# Fitting a nanobody to a DUF2922 protein

The site on this DUF2922 domain-containing protein from Companilactobacillus posed a mixed chemical problem. Leucines on its strands lay beside a helix bearing both nonpolar and charged side chains, followed by a loop with a leucine and a phenylalanine. A binder had to cover greasy surface while accommodating polar groups, which are costly to take out of water.

Target sequence: MKKLQLTFKTAKGQKRNLVLNYVSAELDTPTVRKAMDKIVASQLFEKDTVQLYTKVVGAKYVERTETSLFQEDMAV

Starting nanobody (VHH): QLQLVESGGGLVQAGGSLRLSCTASGSTDIMGWFRQGPGKEREFVAYIVVDVSLIYYADSVKGRFTISRDNAKNTLYLQMNSLKSEDTAVYYCAAYSSEYPPPNVWGKGTRVTVSS

The two are predicted to dock like this:
Amino acid sequence: MKKLQLTFKTAKGQKRNLVLNYVSAELDTPTVRKAMDKIVASQLFEKDTVQLYTKVVGAKYVERTETSLFQEDMAV
Amino acid sequence: QLQLVESGGGLVQAGGSLRLSCTASGSTDIMGWFRQGPGKEREFVAYIVVDVSLIYYADSVKGRFTISRDNAKNTLYLQMNSLKSEDTAVYYCAAYSSEYPPPNVWGKGTRVTVSS
């Protein structure tokens, strides 16, 4: 299952990621951008008087794939 | 003007469950739950971007809390399972709506106490 990673800038100019595991379908670019713009406009997310999501930077799907080459049986 | 009404708080034993509700007076673009424990900063718990059902949970509650929404009733739910004493807090509903000024609003909060 792919994870959706959203990247924003904080009010202090630092990059901050939001990683979402529960995406029901692959979303297209306009849909993701619109959701990110809503998160920015909401101004609901603040820590230590710093707004966490003030500017959209980017979004991507991330997938990890493991291909086993071998695994030894650790029996005695 | 958008208004939020929370309910469902109470006293529960550790390991127990509780379901919070938040009803909005109109349509919302984002709804979510925040909490503030004794002597702590308010912290994010969970939210939903309504039109795409994009849901995000804080790491401290993943696998134990579930957010859901009844769109017909403009109601957000938080199902809290496997409660721990550190979940004791006032839980606040918050919402953002592009249709109503002011664009973001907070509920009054509902108190949750988890006893050991």

All structures and outcomes here came from computational prediction and scoring of the interface, with nothing measured. Residues are numbered sequentially along each chain, without an antibody numbering scheme. Each design was made from the best one so far, called the template.

## Tyr47→Arg and Ala95→Gly

The first design combined Tyr47→Arg with Ala95→Gly and scored far below the starting nanobody. Binder Tyr47, at the start of CDR2, had rested on target Ile39 and Phe45, while binder Ala95 only grazed target Leu44. The mutant could not be placed confidently on the target. A charge facing nonpolar side chains was a plausible cause, although glycine may also have loosened the base of CDR3.

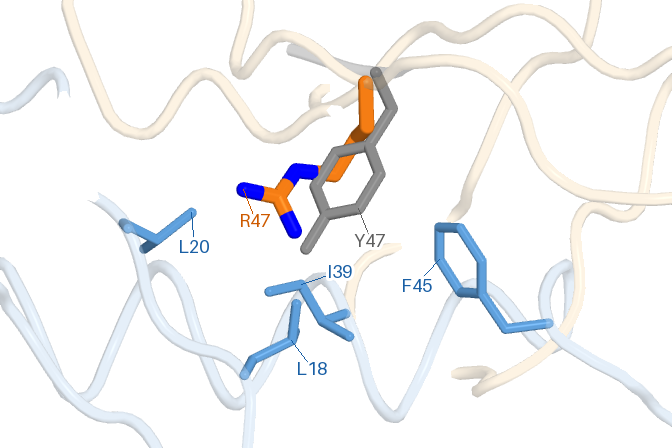
Tyr47→Arg overlaid on the template's pose, with the old side chain in gray, the new one in orange, and target Leu18, Leu20, Ile39 and Phe45 in blue. Dashes in these pictures mark polar contacts in a single prediction; the discussion ignores those that don't recur across predictions.

## Asp29→Gln and Tyr96→Ser

With Asp29→Gln and Tyr96→Ser, the nanobody was a far poorer predicted binder. Asp29 in its CDR1 had formed a salt bridge with target Lys38, and Tyr96 in its CDR3 had covered target Ala41 and Ser42. No reliable complex emerged. Losing either the charge or the ring could have weakened the modelled hold on the helix.

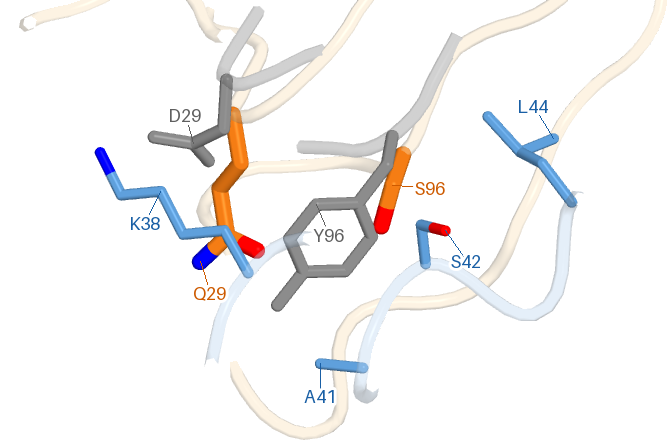
Tyr96→Ser and Asp29→Gln beside target Lys38, Ala41, Ser42 and Leu44.

## Val49→Tyr and Asp51→Val

The CDR2 mutations Val49→Tyr and Asp51→Val made binding far less likely, by the model. Binder Val49 had fitted against target Ala35 and Ile39, and binder Asp51 had paired with the charge of target Lys38. The new binding position was uncertain. Tyrosine may have crowded the helix, and valine could not supply a salt bridge.

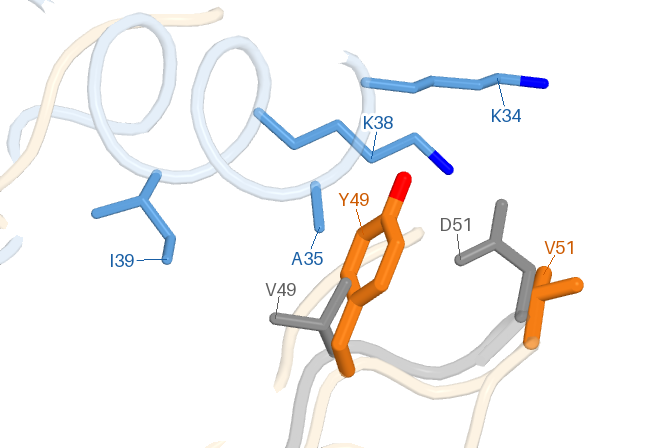
Val49→Tyr and Asp51→Val overlaid on the template's pose, near target Lys34, Ala35, Lys38 and Ile39.

## Tyr47→Trp and Leu54→Phe

The design carrying Tyr47→Trp and Leu54→Phe scored far above the starting nanobody. Binder Trp47 kept the contacts with target Ile39 and Phe45 and also reached Leu18, so its broad ring spanned helix, loop and strand. In CDR2, Leu54 had touched target Leu20 and Leu27; phenylalanine added target Leu4, Leu6, Val23 and Ala35.

Binder Phe44 lost contact with target Phe45, and binder Val52 eased away from target Thr31. Wider nonpolar coverage apparently outweighed those losses, though this design alone could not show which mutation mattered. Both were carried forward in the new template.

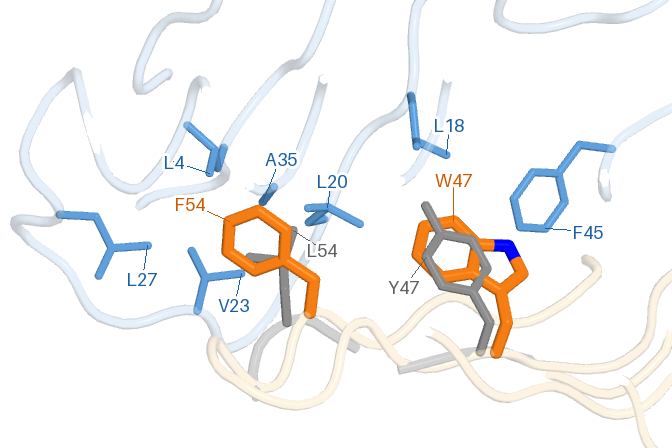
Leu54→Phe and Tyr47→Trp among target Leu4, Leu18, Leu20, Val23, Leu27, Ala35 and Phe45.

## Ile30→Trp and Tyr96→Gln

Pairing Ile30→Trp with Tyr96→Gln gave a much poorer predicted binder than the new template. Ile30 in the binder's CDR1 had sat against target Lys38 and Ile39, while binder Tyr96 lay along target Lys38, Ala41 and Ser42. The prediction offered no dependable placement. Excess bulk at one position, lost ring packing at the other, or both could have been responsible.

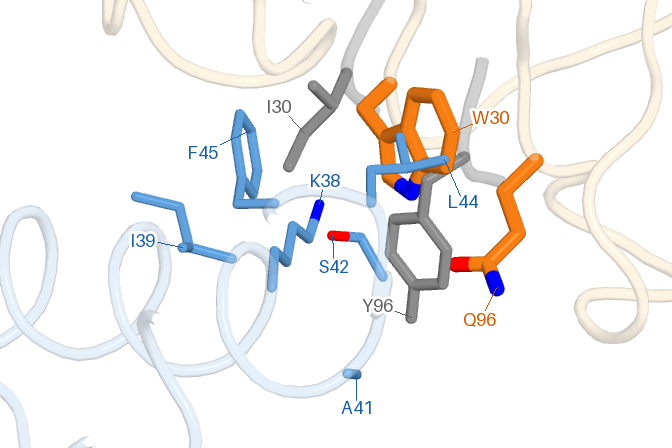
Ile30→Trp and Tyr96→Gln with target Lys38, Ile39, Ala41, Ser42, Leu44 and Phe45.

## Trp47→Asp and Asn104→Ser

After Trp47→Asp and Asn104→Ser, the design scored far below the template. Binder Trp47 had covered target Leu18, Ile39 and Phe45. Asn104, late in CDR3, had hydrogen-bonded to the backbone of target Ser42 and touched target Leu44. The new contacts could not be assigned with confidence, but a small, charged aspartate seemed ill suited to the greasy patch that tryptophan had occupied.

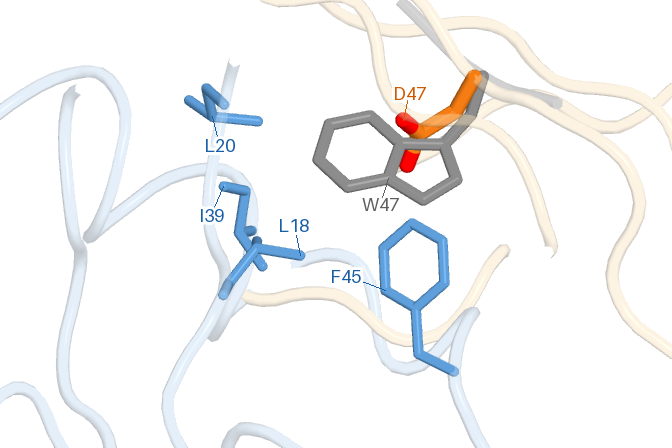
Trp47→Asp overlaid on the template's pose, facing target Leu18, Leu20, Ile39 and Phe45.

## Asp29→Tyr and Tyr56→Val

A nanobody with Asp29→Tyr and Tyr56→Val was far less likely to bind, by the model. The first mutation removed a charge partner of target Lys38. The second shortened a side chain at the end of CDR2 that had lain across target Leu18 and Leu20. With no trustworthy complex and both changes made together, neither loss could be singled out.

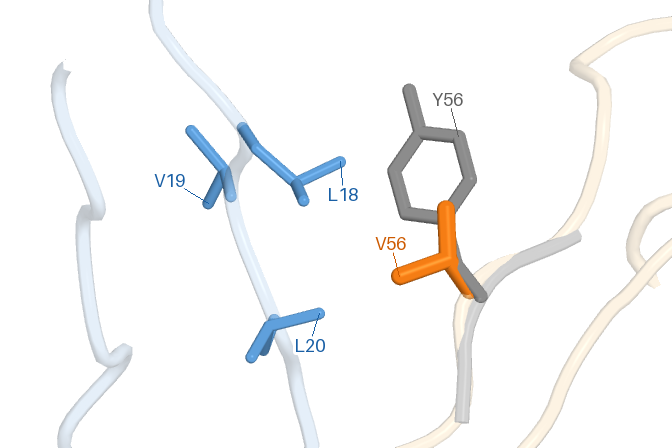
Tyr56→Val overlaid on the template's pose, beside target Leu18, Val19 and Leu20.

## Ile30→Trp

On its own, Ile30→Trp scored far below the template. Again no convincing binding position appeared, so this mutation was damaging even with binder Tyr96 intact. The space that isoleucine filled against target Lys38 and Ile39 was probably too tight for tryptophan, however suitable its nonpolar character.

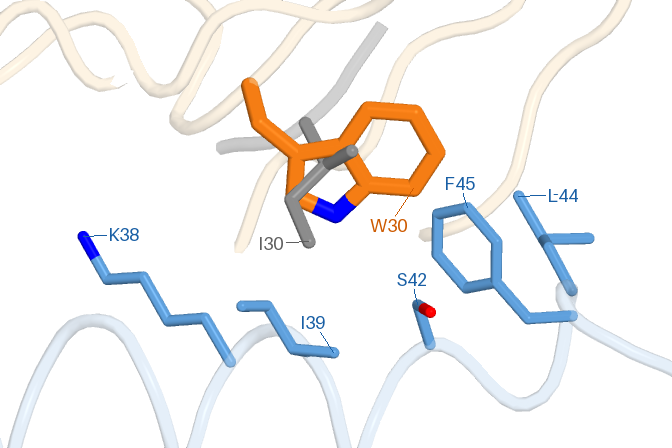
Ile30→Trp near target Lys38, Ile39, Ser42, Leu44 and Phe45.

## Phe54→Leu

The reversion Phe54→Leu scored about level with the template. Of the ring's partners, leucine retained only target Leu20. Meanwhile binder Phe44 met target Phe45 and Leu52, and binder Val52 returned to target Thr31, perhaps compensating.

This design differed from the starting nanobody only by Tyr47→Trp, so the tryptophan appeared sufficient for the earlier gain, despite the phenylalanine's wider reach. The template kept Phe54.

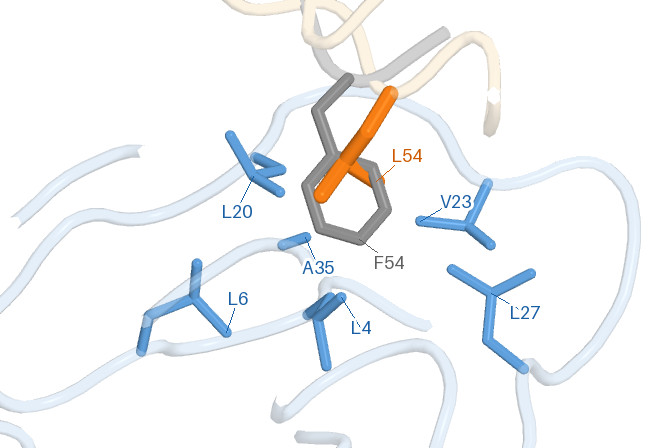
Phe54→Leu among target Leu4, Leu6, Leu20, Val23, Leu27 and Ala35.

## Val52→Tyr

Val52→Tyr, in CDR2, produced a poorer predicted binder. Valine had only brushed target Thr31 and Ala35, whereas tyrosine lay against both and against Lys34 and Lys38. Binder Ile55 and Tyr57 gained hydrogen bonds from their backbones to target Asn21, but binder Tyr56 lost target Leu20. That loss may have mattered, although the contacts did not clearly explain the decline.

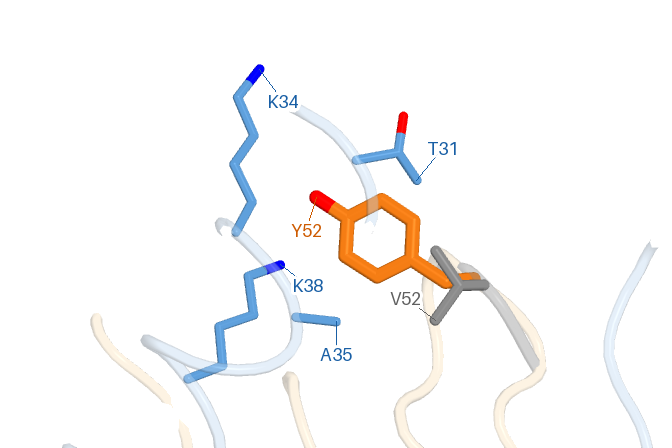
Val52→Tyr beside target Thr31, Lys34, Ala35 and Lys38.

## Ala94→Gly and Tyr96→Gln

Together, Ala94→Gly and Tyr96→Gln left the design much less likely to bind, by the model. Binder Ala94 had scarcely reached target Leu44, while binder Tyr96 had covered target Lys38, Ala41 and Ser42. The mutant's placement was unresolved. Glutamine may have been a poor substitute for a flat ring against the helix, or glycine may have destabilized the base of CDR3.

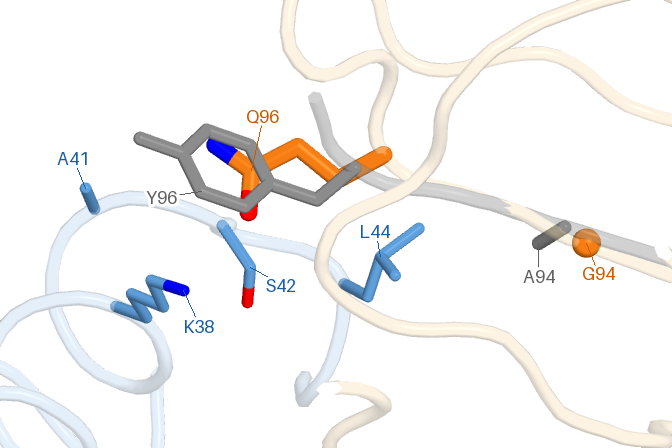
Tyr96→Gln and Ala94→Gly with target Lys38, Ala41, Ser42 and Leu44.

## Trp47→Tyr and Asn104→Lys

The combination of Trp47→Tyr and Asn104→Lys scored far below the template. Binder Tyr47 held target Phe45, now joined there by binder Phe44, but lost target Leu18 and Ile39. Binder Lys104 still touched target Leu44, while its hydrogen bond went to the backbone of target Gln43 instead of Ser42. The shrunken ring coverage fitted the earlier evidence for tryptophan, though the lysine could also have contributed.

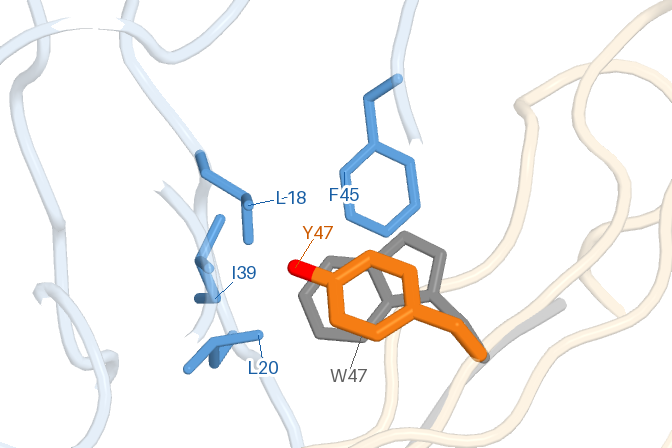
Trp47→Tyr facing target Leu18, Leu20, Ile39 and Phe45.

## Ile30→Glu

Ile30→Glu yielded a far poorer predicted binder, with no credible bound arrangement. An acid near target Lys38 might have seemed attractive, but the isoleucine had also packed against target Ile39. Burying a carboxylate there probably cost more than any attraction to the lysine could repay.

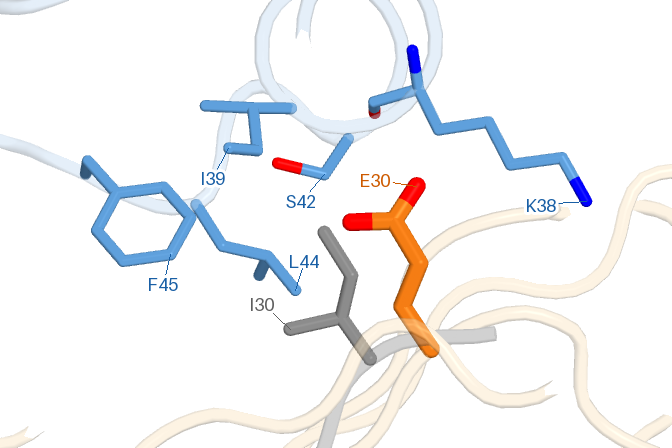
Ile30→Glu near target Lys38, Ile39, Ser42, Leu44 and Phe45.

## Asn104→Ser

With Asn104→Ser alone, the nanobody was about as likely to bind as the template, by the model. Serine preserved both the hydrogen bond to the backbone of target Ser42 and the contact with target Leu44, so either small polar side chain seemed adequate. This pointed to Trp47→Asp as the main problem in the earlier pairing. The template retained Asn104.

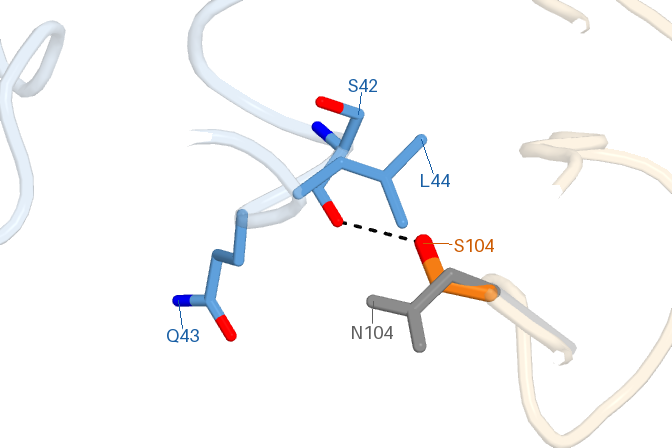
Asn104→Ser beside target Ser42, Gln43 and Leu44.

## Ile30→Thr

The Ile30→Thr design scored far below the template. Threonine stayed against target Lys38 but no longer reached Ile39. Binder Trp47 also lost target Leu18 and Ile39 and met Leu44 instead. New contacts, including a salt bridge from binder Asp51 to target Lys34, did not make up the difference. Since larger, charged and smaller polar replacements had all fared badly, isoleucine probably supplied a specific nonpolar fit that also helped seat the tryptophan.

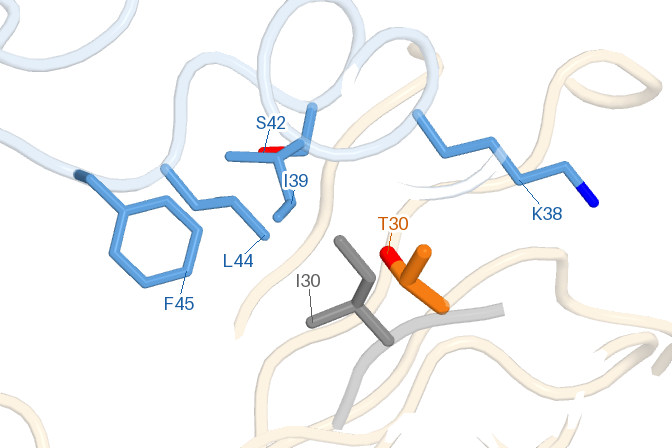
Ile30→Thr with target Lys38, Ile39, Ser42, Leu44 and Phe45.

## Asp51→Tyr and Ala95→Phe

Introducing Asp51→Tyr and Ala95→Phe made a much poorer predicted binder. Binder position 51 traded its salt bridge with target Lys38 for packing against target Lys34, and binder Phe95 only skimmed target Leu44, as alanine had. The nanobody also shifted on the target, possibly because of the lost charge pair or the added bulk at the base of CDR3.

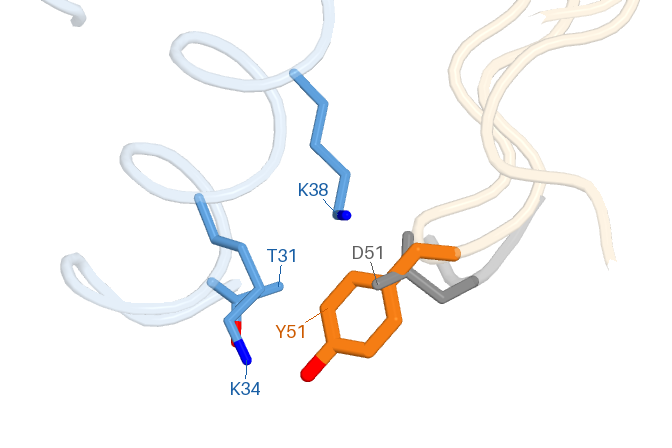
Asp51→Tyr beside target Thr31, Lys34 and Lys38.

## Tyr56→Phe

Tyr56→Phe scored above the template and was carried forward. Both rings lay on target Leu18 and Leu20, so the contacts alone did not explain the gain. Removing the hydroxyl may have lowered the cost of excluding water beside these leucines while preserving the ring's shape.

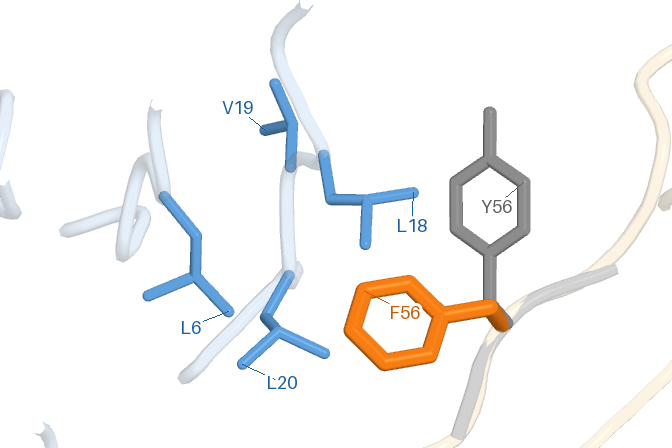
Tyr56→Phe near target Leu6, Leu18, Val19 and Leu20.

## What the target asked of a binder

The best design carried Tyr47→Trp, Leu54→Phe and Tyr56→Phe. It scored far above the starting nanobody, and its interface was predicted with moderate confidence.

Final sequence: QLQLVESGGGLVQAGGSLRLSCTASGSTDIMGWFRQGPGKEREFVAWIVVDVSFIFYADSVKGRFTISRDNAKNTLYLQMNSLKSEDTAVYYCAAYSSEYPPPNVWGKGTRVTVSS

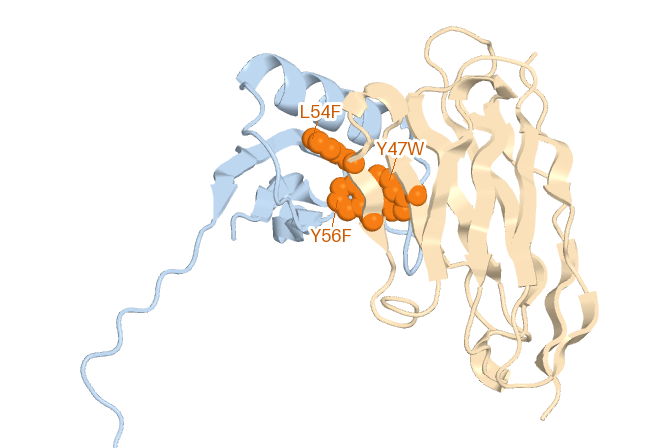
The final complex, with the target in pale blue, the binder in pale orange, and the side chains from Tyr47→Trp, Leu54→Phe and Tyr56→Phe as orange spheres.

The predictions favored a closely fitted nonpolar center. The clearest cases were binder Trp47, spanning target Leu18, Ile39 and Phe45, and binder Ile30, against target Lys38 and Ile39. Over the target's strand leucines, binder position 56 did better with phenylalanine than tyrosine, while position 54 accepted leucine or phenylalanine.

Around that center, the favored designs kept binder Asp29 and Asp51 paired with target Lys38, and binder Val49 and Tyr96 against the helix. These were changed only alongside other mutations, so their individual importance remained less certain. At binder position 104, either asparagine or serine supplied the hydrogen bond to the backbone of target Ser42.

The predictions argued against placing charge in the nonpolar center, replacing binder Ile30 with a bulkier or more polar residue, giving up the acids near target Lys38, or adding large rings along the helix. Matching each side chain's size and polarity to its patch appeared to matter more than simply touching more of the target.